Design review of a helical minibinder for an HDIG domain-containing protein

A tryptophan near the start of a helix, just after an arginine and a leucine, marks this site on an HDIG domain-containing protein from Chloroflexota. The surrounding surface is rich in aromatic and aliphatic side chains, and the starting binder is a 75-residue design with three helices. All structures and outcomes here are computed rather than measured, with each effect resting on how a structure prediction model scores the interface.

Target sequence: MGAAGAGGYRFKQFWNAVTARVRREELAILDRYLAPPQRELFRRLDVADQRHSLDVFYALRGRGYSDRELLQAALLHDIGKSGVKIRLWQRVALVLIRWLRPGWVEPLAWGDPYSWRYPFYVQLKHSEMGAEMAARVGASPGVVALIRDHQQPRSNRRWHTMEDKLMAALQWADGIN

Starting binder: SVEEELDRIDDKLEDAIENDGDLEQIFVYLAQAGSIAIFHAFLDDDPDSEDARELRSEISDFYEEALEYLRRNFS

The predicted pose of the binder on its target:
Amino acid sequence: MGAAGAGGYRFKQFWNAVTARVRREELAILDRYLAPPQRELFRRLDVADQRHSLDVFYALRGRGYSDRELLQAALLHDIGKSGVKIRLWQRVALVLIRWLRPGWVEPLAWGDPYSWRYPFYVQLKHSEMGAEMAARVGASPGVVALIRDHQQPRSNRRWHTMEDKLMAALQWADGIN
Amino acid sequence: SVEEELDRIDDKLEDAIENDGDLEQIFVYLAQAGSIAIFHAFLDDDPDSEDARELRSEISDFYEEALEYLRRNFS
């Protein structure tokens, strides 16, 4: 029976996000890959989002990827969430909606930063917001493009470019973390 | 208001997590908060509709699966 395994896996992912921690020595990676204003945006992420971005970075490194722009994009891909406070009940609601009624995320979203609905808006827009934020703080066009499109399905027309390969790697690492 | 109630539950969740509280109690607070938020957003004008009953059943099934996972792996 897959019910216990499926429910347990989703709960484990949620629980790991809620209890996420980042050690101070792990933040040394930011010094190696990110310019100071980029590091500031990363530090303003919620701890759960910092943990996720580091895990994406480690997944790519563990698979042998060394492309500097790819690794920078791993650290910055969710930066559109920088400075956004999300409460635990909002995280739970988002998890339930995404798993049980994914079509409800869009109508729930509201772009007022002071609304309780703002985290759902950020979930929809963080790729675009993050690309713009990264560009303003000096990220290269390749990094910006990776951030902007990392949640978009790829076109069949572009399966074979280096950019497609880097995007596929980022999307793989994001999808498992 | 509903948002005030959700914030109160969130405060209890943060306290329980920080103080190594009972995992089942933490899970109950998480389940309450998620359900309240979804029904407030989408179903508060007819909480007894067929759609509301179906969603409530699906949420209940998810919670039962999650509790079984928690009991097997953290008790």
């Amino acid at each position: 029976m897959g019910a216990a395994g499926a429910g347990g896996y989703r709960f484990k992912q949620f629980w790991n996000a809620v209890t996420a921690r980042v050690r101070r020595e792990e933040l040394a990676i930011l010094d190696r890959y990110l310019a100071p204003p980029q590091r500031e945006l990363f530090r303003r992420l919620d701890v759960a989002d910092q943990r996720h971005s580091l895990d994406v970075f480690y997944a790519l490194r563990g698979r042998g990827y060394s492309d500097r722009e790819l690794l920078q994009a791993a650290l910055l891909h969710d930066i559109g969430k920088s400075g956004v406070k999300i409460r635990l009940w909002q995280r739970v609601a988002l998890v339930l909606i995404r798993w049980l009624r994914p079509g409800w995320v869009e109508p729930l979203a509201w772009g007022d930063p002071y609304s309780w609905r703002y985290p759902f808006y950020v979930q929809l827009k963080h790729s675009e917001m993050g690309a713009e934020m990264a560009a303003r703080v000096g990220a290269s066009p390749g990094v910006v493009a990776l951030i902007r499109d990392h949640q978009q399905p790829r076109s069949n027309r572009r399966w074979h470019t280096m950019e497609d390969k880097l995007m596929a790697a980022l999307q793989w690492a994001d999808g498992i973390n | 208001s509903v948002e005030e109630e959700l914030d109160r539950i969130d405060d209890k969740l943060e306290d329980a997590i920080e103080n190594d509280g009972d995992l089942e109690q933490i899970f109950v607070y998480l389940a309450q908060a998620g359900s309240i938020a979804i029904f407030h957003a989408f179903l508060d004008d007819d909480p007894d509709s067929e759609d509301a009953r179906e969603l409530r059943s699906e949420i209940s099934d998810f919670y039962e699966e999650a509790l079984e996972y928690l009991r097997r792996n953290f008790s």

That tryptophan is the target's W89, and the binder's first and second helices both lie against it. The second helix also reaches the target's F11, F14, W15, W104 and W116, while the third runs along F11 and the stretch from L96 to W104. Each variant is compared with the template, the best design so far. Mutations always refer to the binder.

The first variant combines A41I, L43S and F62Q. A41 in the second helix rests on the target's W116, L43 is a loop residue with no steady contact, and F62 in the third helix lies against the target's L96 and W99. Predicted affinity falls. The model cannot place this variant with confidence, so its contacts are unknown. Replacing an aromatic ring with a polar amide on a hydrophobic patch may contribute.

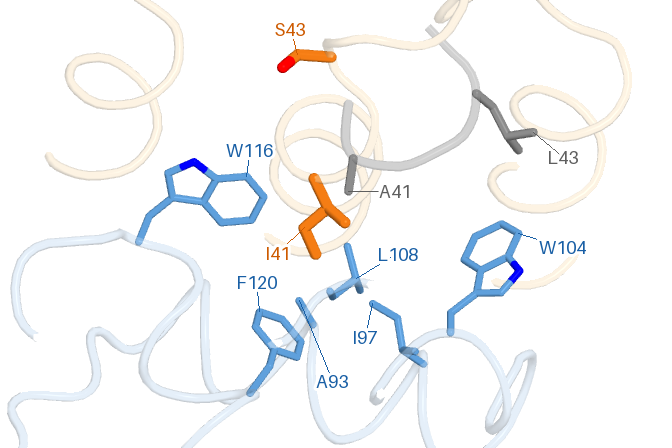
Binder mutations A41I and L43S near the target's W104, L108 and W116, with old side chains gray, new ones orange and target residues blue. Here and below, any dashes link polar atoms that lie close in one sampled model; the text counts only contacts that most of the models share.

The next variant carries L6F, D10A and F27Y. In the first helix, L6 touches the target's W89, and D10 sits against R87 while hydrogen bonding to the backbone of L88 and W89. F27 in the second helix meets the target's F11. The variant is inferior by the score and has no reliable pose. Alanine cannot make the aspartate's hydrogen bonds, though the two other mutations could also matter.

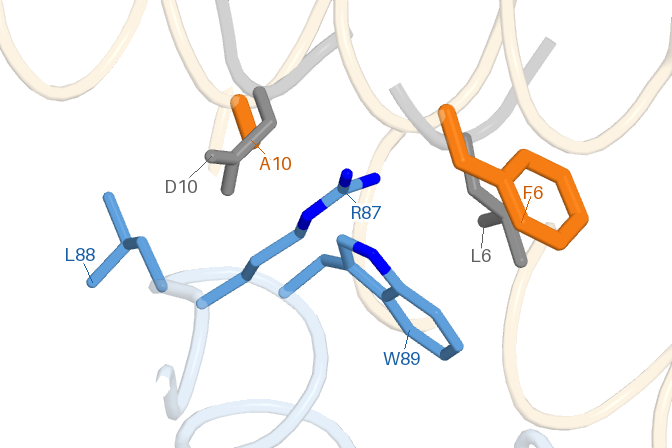
Binder mutations D10A and L6F beside the target's R87, L88 and W89.

I26H and L70Q change residues that cover the target's W15 and F11, from the second and third helices respectively. Predicted affinity drops, and the binder's placement is uncertain. Both mutations put polar groups against aromatic rings, where they probably pay to shed water and get little in return.

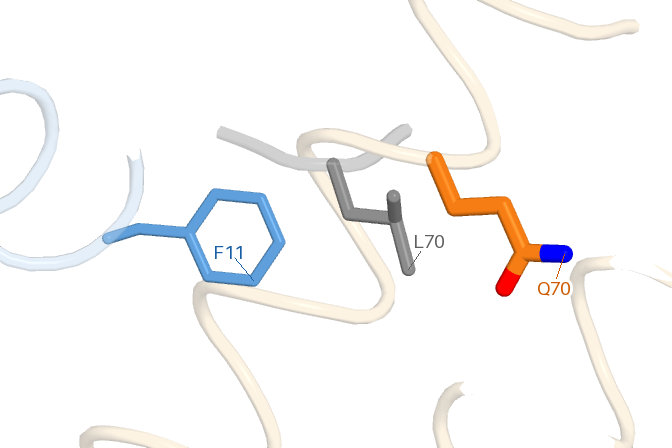
Binder mutation L70Q next to the target's F11.

D7L, D10H and E65T remove three acidic side chains. D7 forms a salt bridge with the target's R87 and a hydrogen bond to W89, D10 holds the backbone nearby, and E65 in the third helix only grazes the target's G7. The result is inferior by the score, with no trustworthy pose. Both variants that replace D10 fare poorly, which suggests that negative charge suits the surroundings of R87, although neither tests it alone.

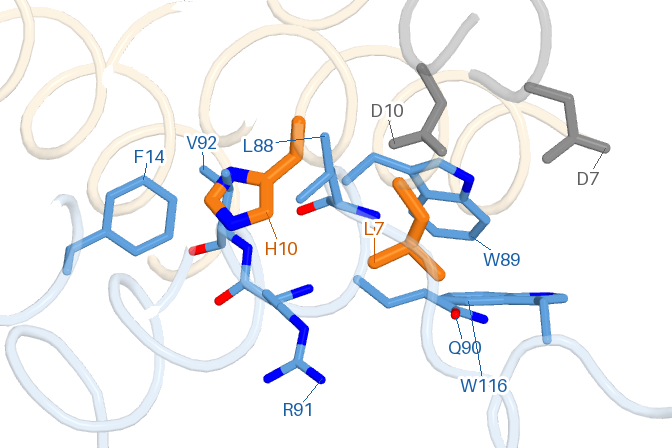
Binder mutations D10H and D7L near the target's L88, W89 and R91, with the variant laid onto the template's pose.

L55V and Y69F trim the third helix. L55 contacts the target's L100, R101 and W104, while Y69 contacts G8, F11 and K12. Predicted affinity declines. One mutation shortens a side chain and the other removes a hydroxyl, but without a dependable pose neither can be linked to the decline.

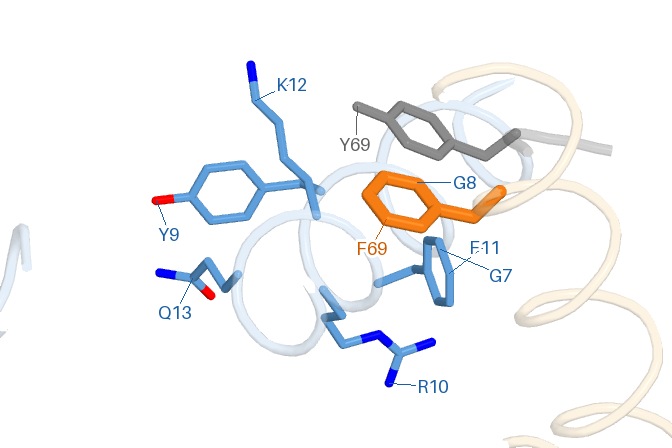
Binder mutation Y69F near the target's G8, F11 and K12, overlaid on the template's pose.

F62Y and Y69W enlarge the aromatic residues facing the target's L96 and W99 and its G8, F11 and K12, respectively. This pair is inferior by the score, and no clear binding mode emerges. The extra bulk or the added polar groups may fit poorly. Neither replacement of F62 has helped, though each came with other mutations.

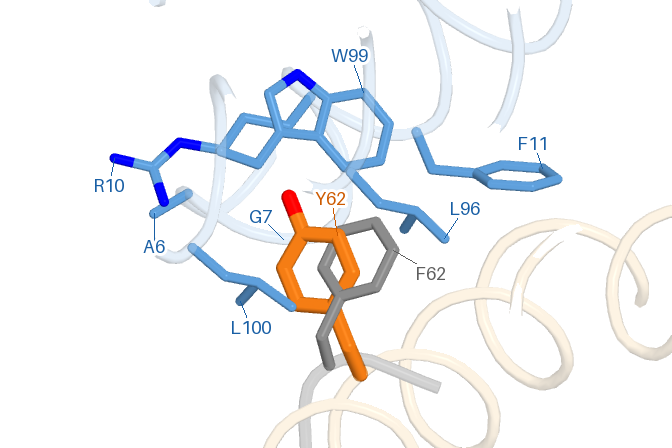
Binder mutation F62Y among the target's F11, L96, W99 and L100.

Another variant pairs F42L with Y69F. F42, at the end of the second helix, lies on the target's W104 and L108, and Y69 is still beside F11. Predicted affinity falls. Both positions remain hydrophobic, and the model offers no firm pose from which to explain the loss.

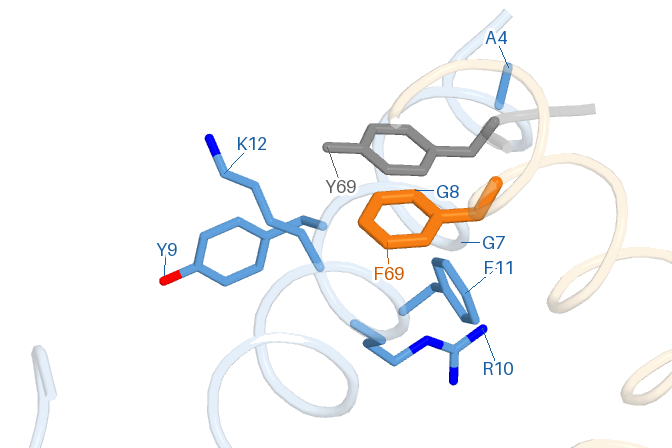
Binder mutation Y69F near the target's G8, R10 and F11, superimposed on the template's pose.

L30I, E65F and Y69V come next. L30 in the second helix touches the target's F14 and V92, E65 brushes G7, and Y69 covers F11. The combination is inferior by the score and cannot be confidently positioned. Isoleucine and valine branch close to the backbone, which may be awkward within these helices, and valine also gives up the ring beside F11.

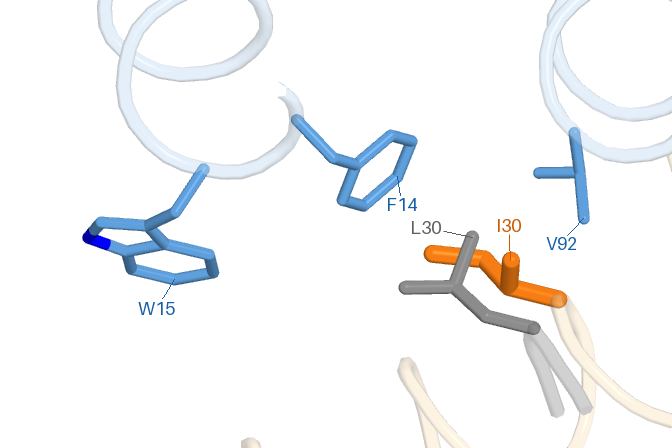
Binder mutation L30I facing the target's F14, W15 and V92.

L6M and Y69R put flexible side chains where leucine meets the target's W89 and tyrosine meets its G8, F11 and K12. Predicted affinity is lower, and the pose is unresolved. An arginine close to the target's R10 and K12 could be repelled. The starting design remains the template.

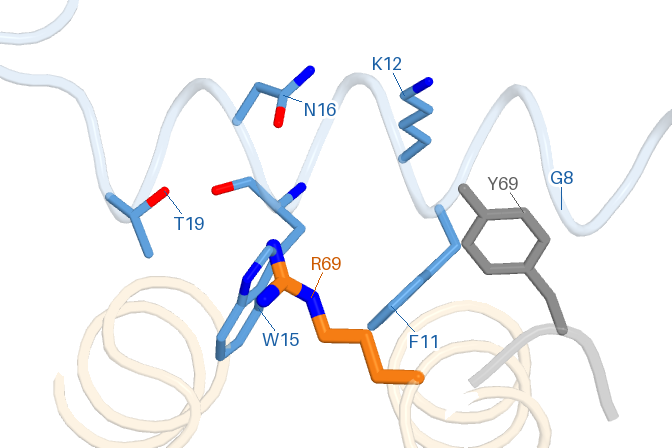
Binder mutation Y69R near the target's F11, K12 and W15, with the variant placed in the template's pose.

F27Y, L30S and Y69F are then combined. F27 and Y69 both touch the target's F11, and L30 lies between its F14 and V92. Predicted affinity rises sharply, and this variant becomes the template. The pose shifts: Y27 only skims F11, S30 still meets F14 and V92, and F69 sits against R10, F11 and W99. The binder's V2 and L6 gain the target's W116 and its L13 gains W89, while E3 and D7 lose their hydrogen bonds to those tryptophans. The small serine may let the helices settle differently. F27Y and Y69F each appeared in inferior variants, so L30S is the new ingredient, but the gain belongs to the combination.

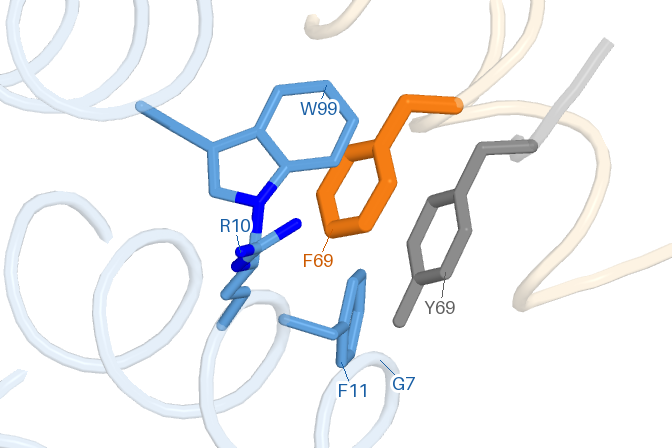
Binder mutation Y69F near the target's R10, F11 and W99, with the old binder laid onto the new pose.

On this template, H40D, D48T and Y63F alter the second helix, a loop and the third helix. In the shifted pose, none of the three old residues has a steady target contact. Predicted affinity falls steeply. D40 just reaches the target's W116, T48 and F63 stay clear, and the binder loses the contacts of V2 with W116 and A41 with L108. A carboxylate near the tryptophan may be unwelcome, or the mutations may disturb the binder's own packing.

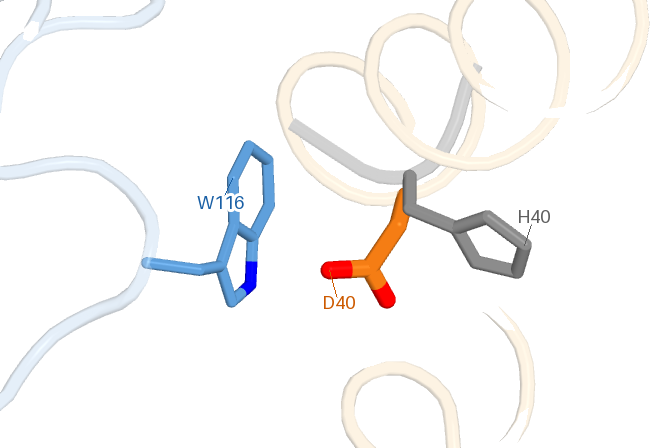
Binder mutation H40D beside the target's W116.

E3Q accompanies Y63F in the next variant. E3 lies against the target's W116, while Y63 has no steady partner on the target. The variant is far inferior by the score. The pose moves again, with Q3, V2 and L6 all leaving W116 and L13 leaving W89. New contacts of F63 with L96, I38 with A93 and L96, and A41 with W116 apparently do not compensate for the first helix's losses. Y63F is common to both large drops so far, but is never tested alone.

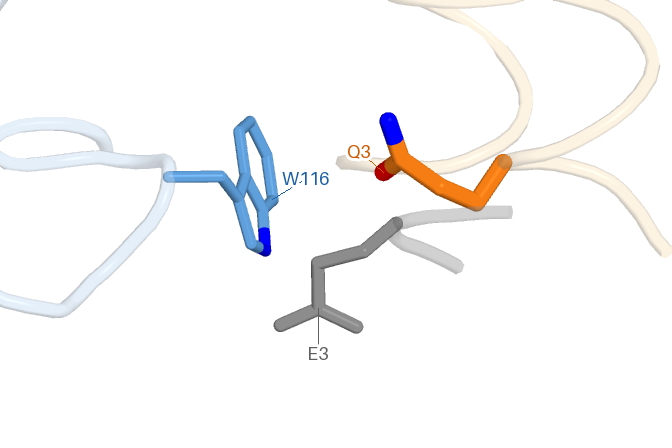
Binder mutation E3Q beside the target's W116.

E18A in the first helix joins A52L and L55V in the third, all at positions now lacking steady contact. Predicted affinity is essentially unchanged, and the template is kept. The new side chains also stay off the target. Elsewhere, the binder's D44 and D45 form salt bridges to the target's R117, while L6 loses W116, I38 loses I97 and F42 loses W104. These gains and losses may roughly cancel.

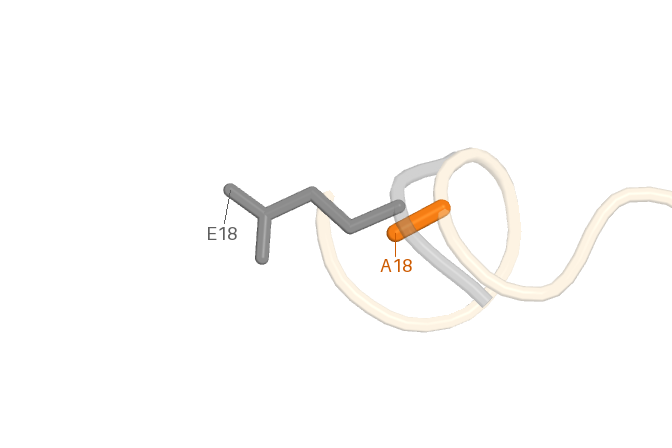
Binder mutation E18A, with no target residue close enough to be drawn.

L13I and F42L follow. L13 in the first helix touches the target's L88 and W89, and F42 now rests on its W104 and P107. The variant is superior by the score and becomes the template, carrying five mutations in all. I13 keeps only W89, while L42 keeps both partners. The binder's Y27 now hydrogen bonds to the backbone of F11 and reaches V92, and S30 reaches W89, although D10 loses its backbone hydrogen bonds. Closer seating of the second helix is a plausible cause. F42L was part of an inferior variant earlier, so any benefit from it seems to depend on context.

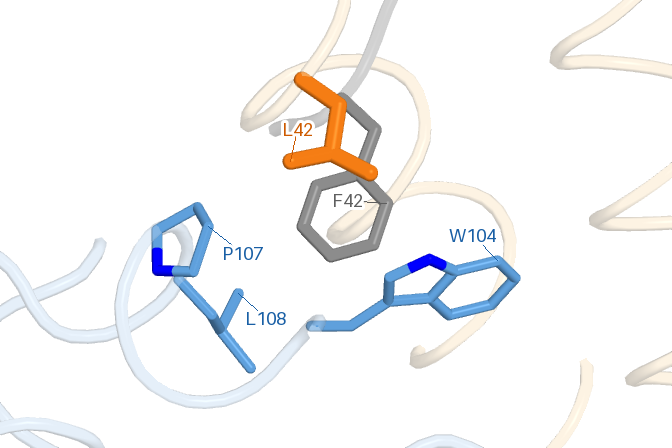
Binder mutation F42L against the target's W104, P107 and L108.

E3T and E58L replace glutamates that lie against the target's W116 and W104, respectively. Predicted affinity falls a long way, and the template stands. T3 and L58 make only glancing contact with those tryptophans. I13 picks up the target's L88, but Y27 loses its hydrogen bond and F69 loses its contact with L96. Glutamate's length may help it lie along an indole ring while its charge stays in water. Both variants replacing E3 drop heavily, though each has a second mutation.

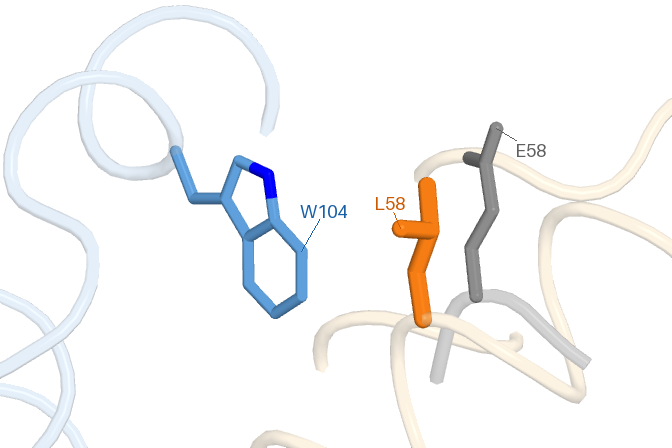
Binder mutation E58L beside the target's W104.

The best design carries L13I, F27Y, L30S, F42L and Y69F. It is far superior to the start by the score, and its interface is predicted with confidence.

Final binder: SVEEELDRIDDKIEDAIENDGDLEQIYVYSAQAGSIAIFHALLDDDPDSEDARELRSEISDFYEEALEFLRRNFS

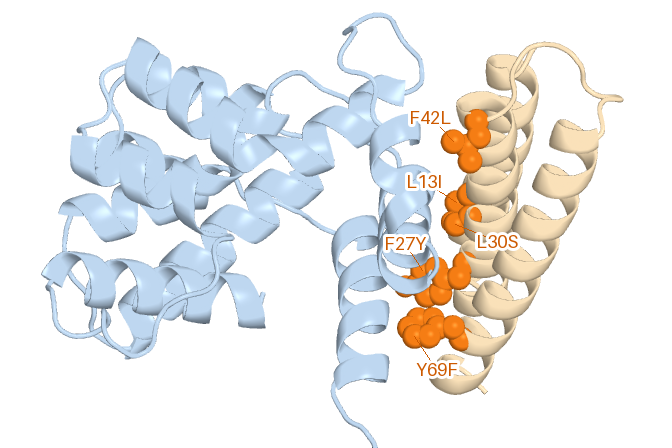
The final complex, with the target pale blue, the binder pale orange and side chains that differ from the start shown as orange spheres.

The predictions favor broad hydrophobic coverage of this target, with acidic residues at the edges. The target's W89 is surrounded by the binder's aliphatic L6 and I13 and its small S30, A33 and A37, with D7 and D10 forming salt bridges to the neighboring R87. The target's F11 takes the aromatic Y27, F69 and F74 along with L70, and tyrosine at 27 also supplies a hydrogen bond to its backbone. The target's stretch from L96 to L108 is covered by the binder's hydrophobic I38, L42, I59 and F62, with E58 on W104 and E65 paired with R101. The binder's V2, E3 and L6 cover the target's W116.

The predictions disfavor variants that strip the acids near R87, put polar side chains at binder positions 26, 62 or 70, or replace E3, E58 or Y63. Every variant carries several mutations, so these cautions apply to combinations. The results with F27Y, F42L and Y69F also suggest that a mutation from an inferior variant deserves another test in different company.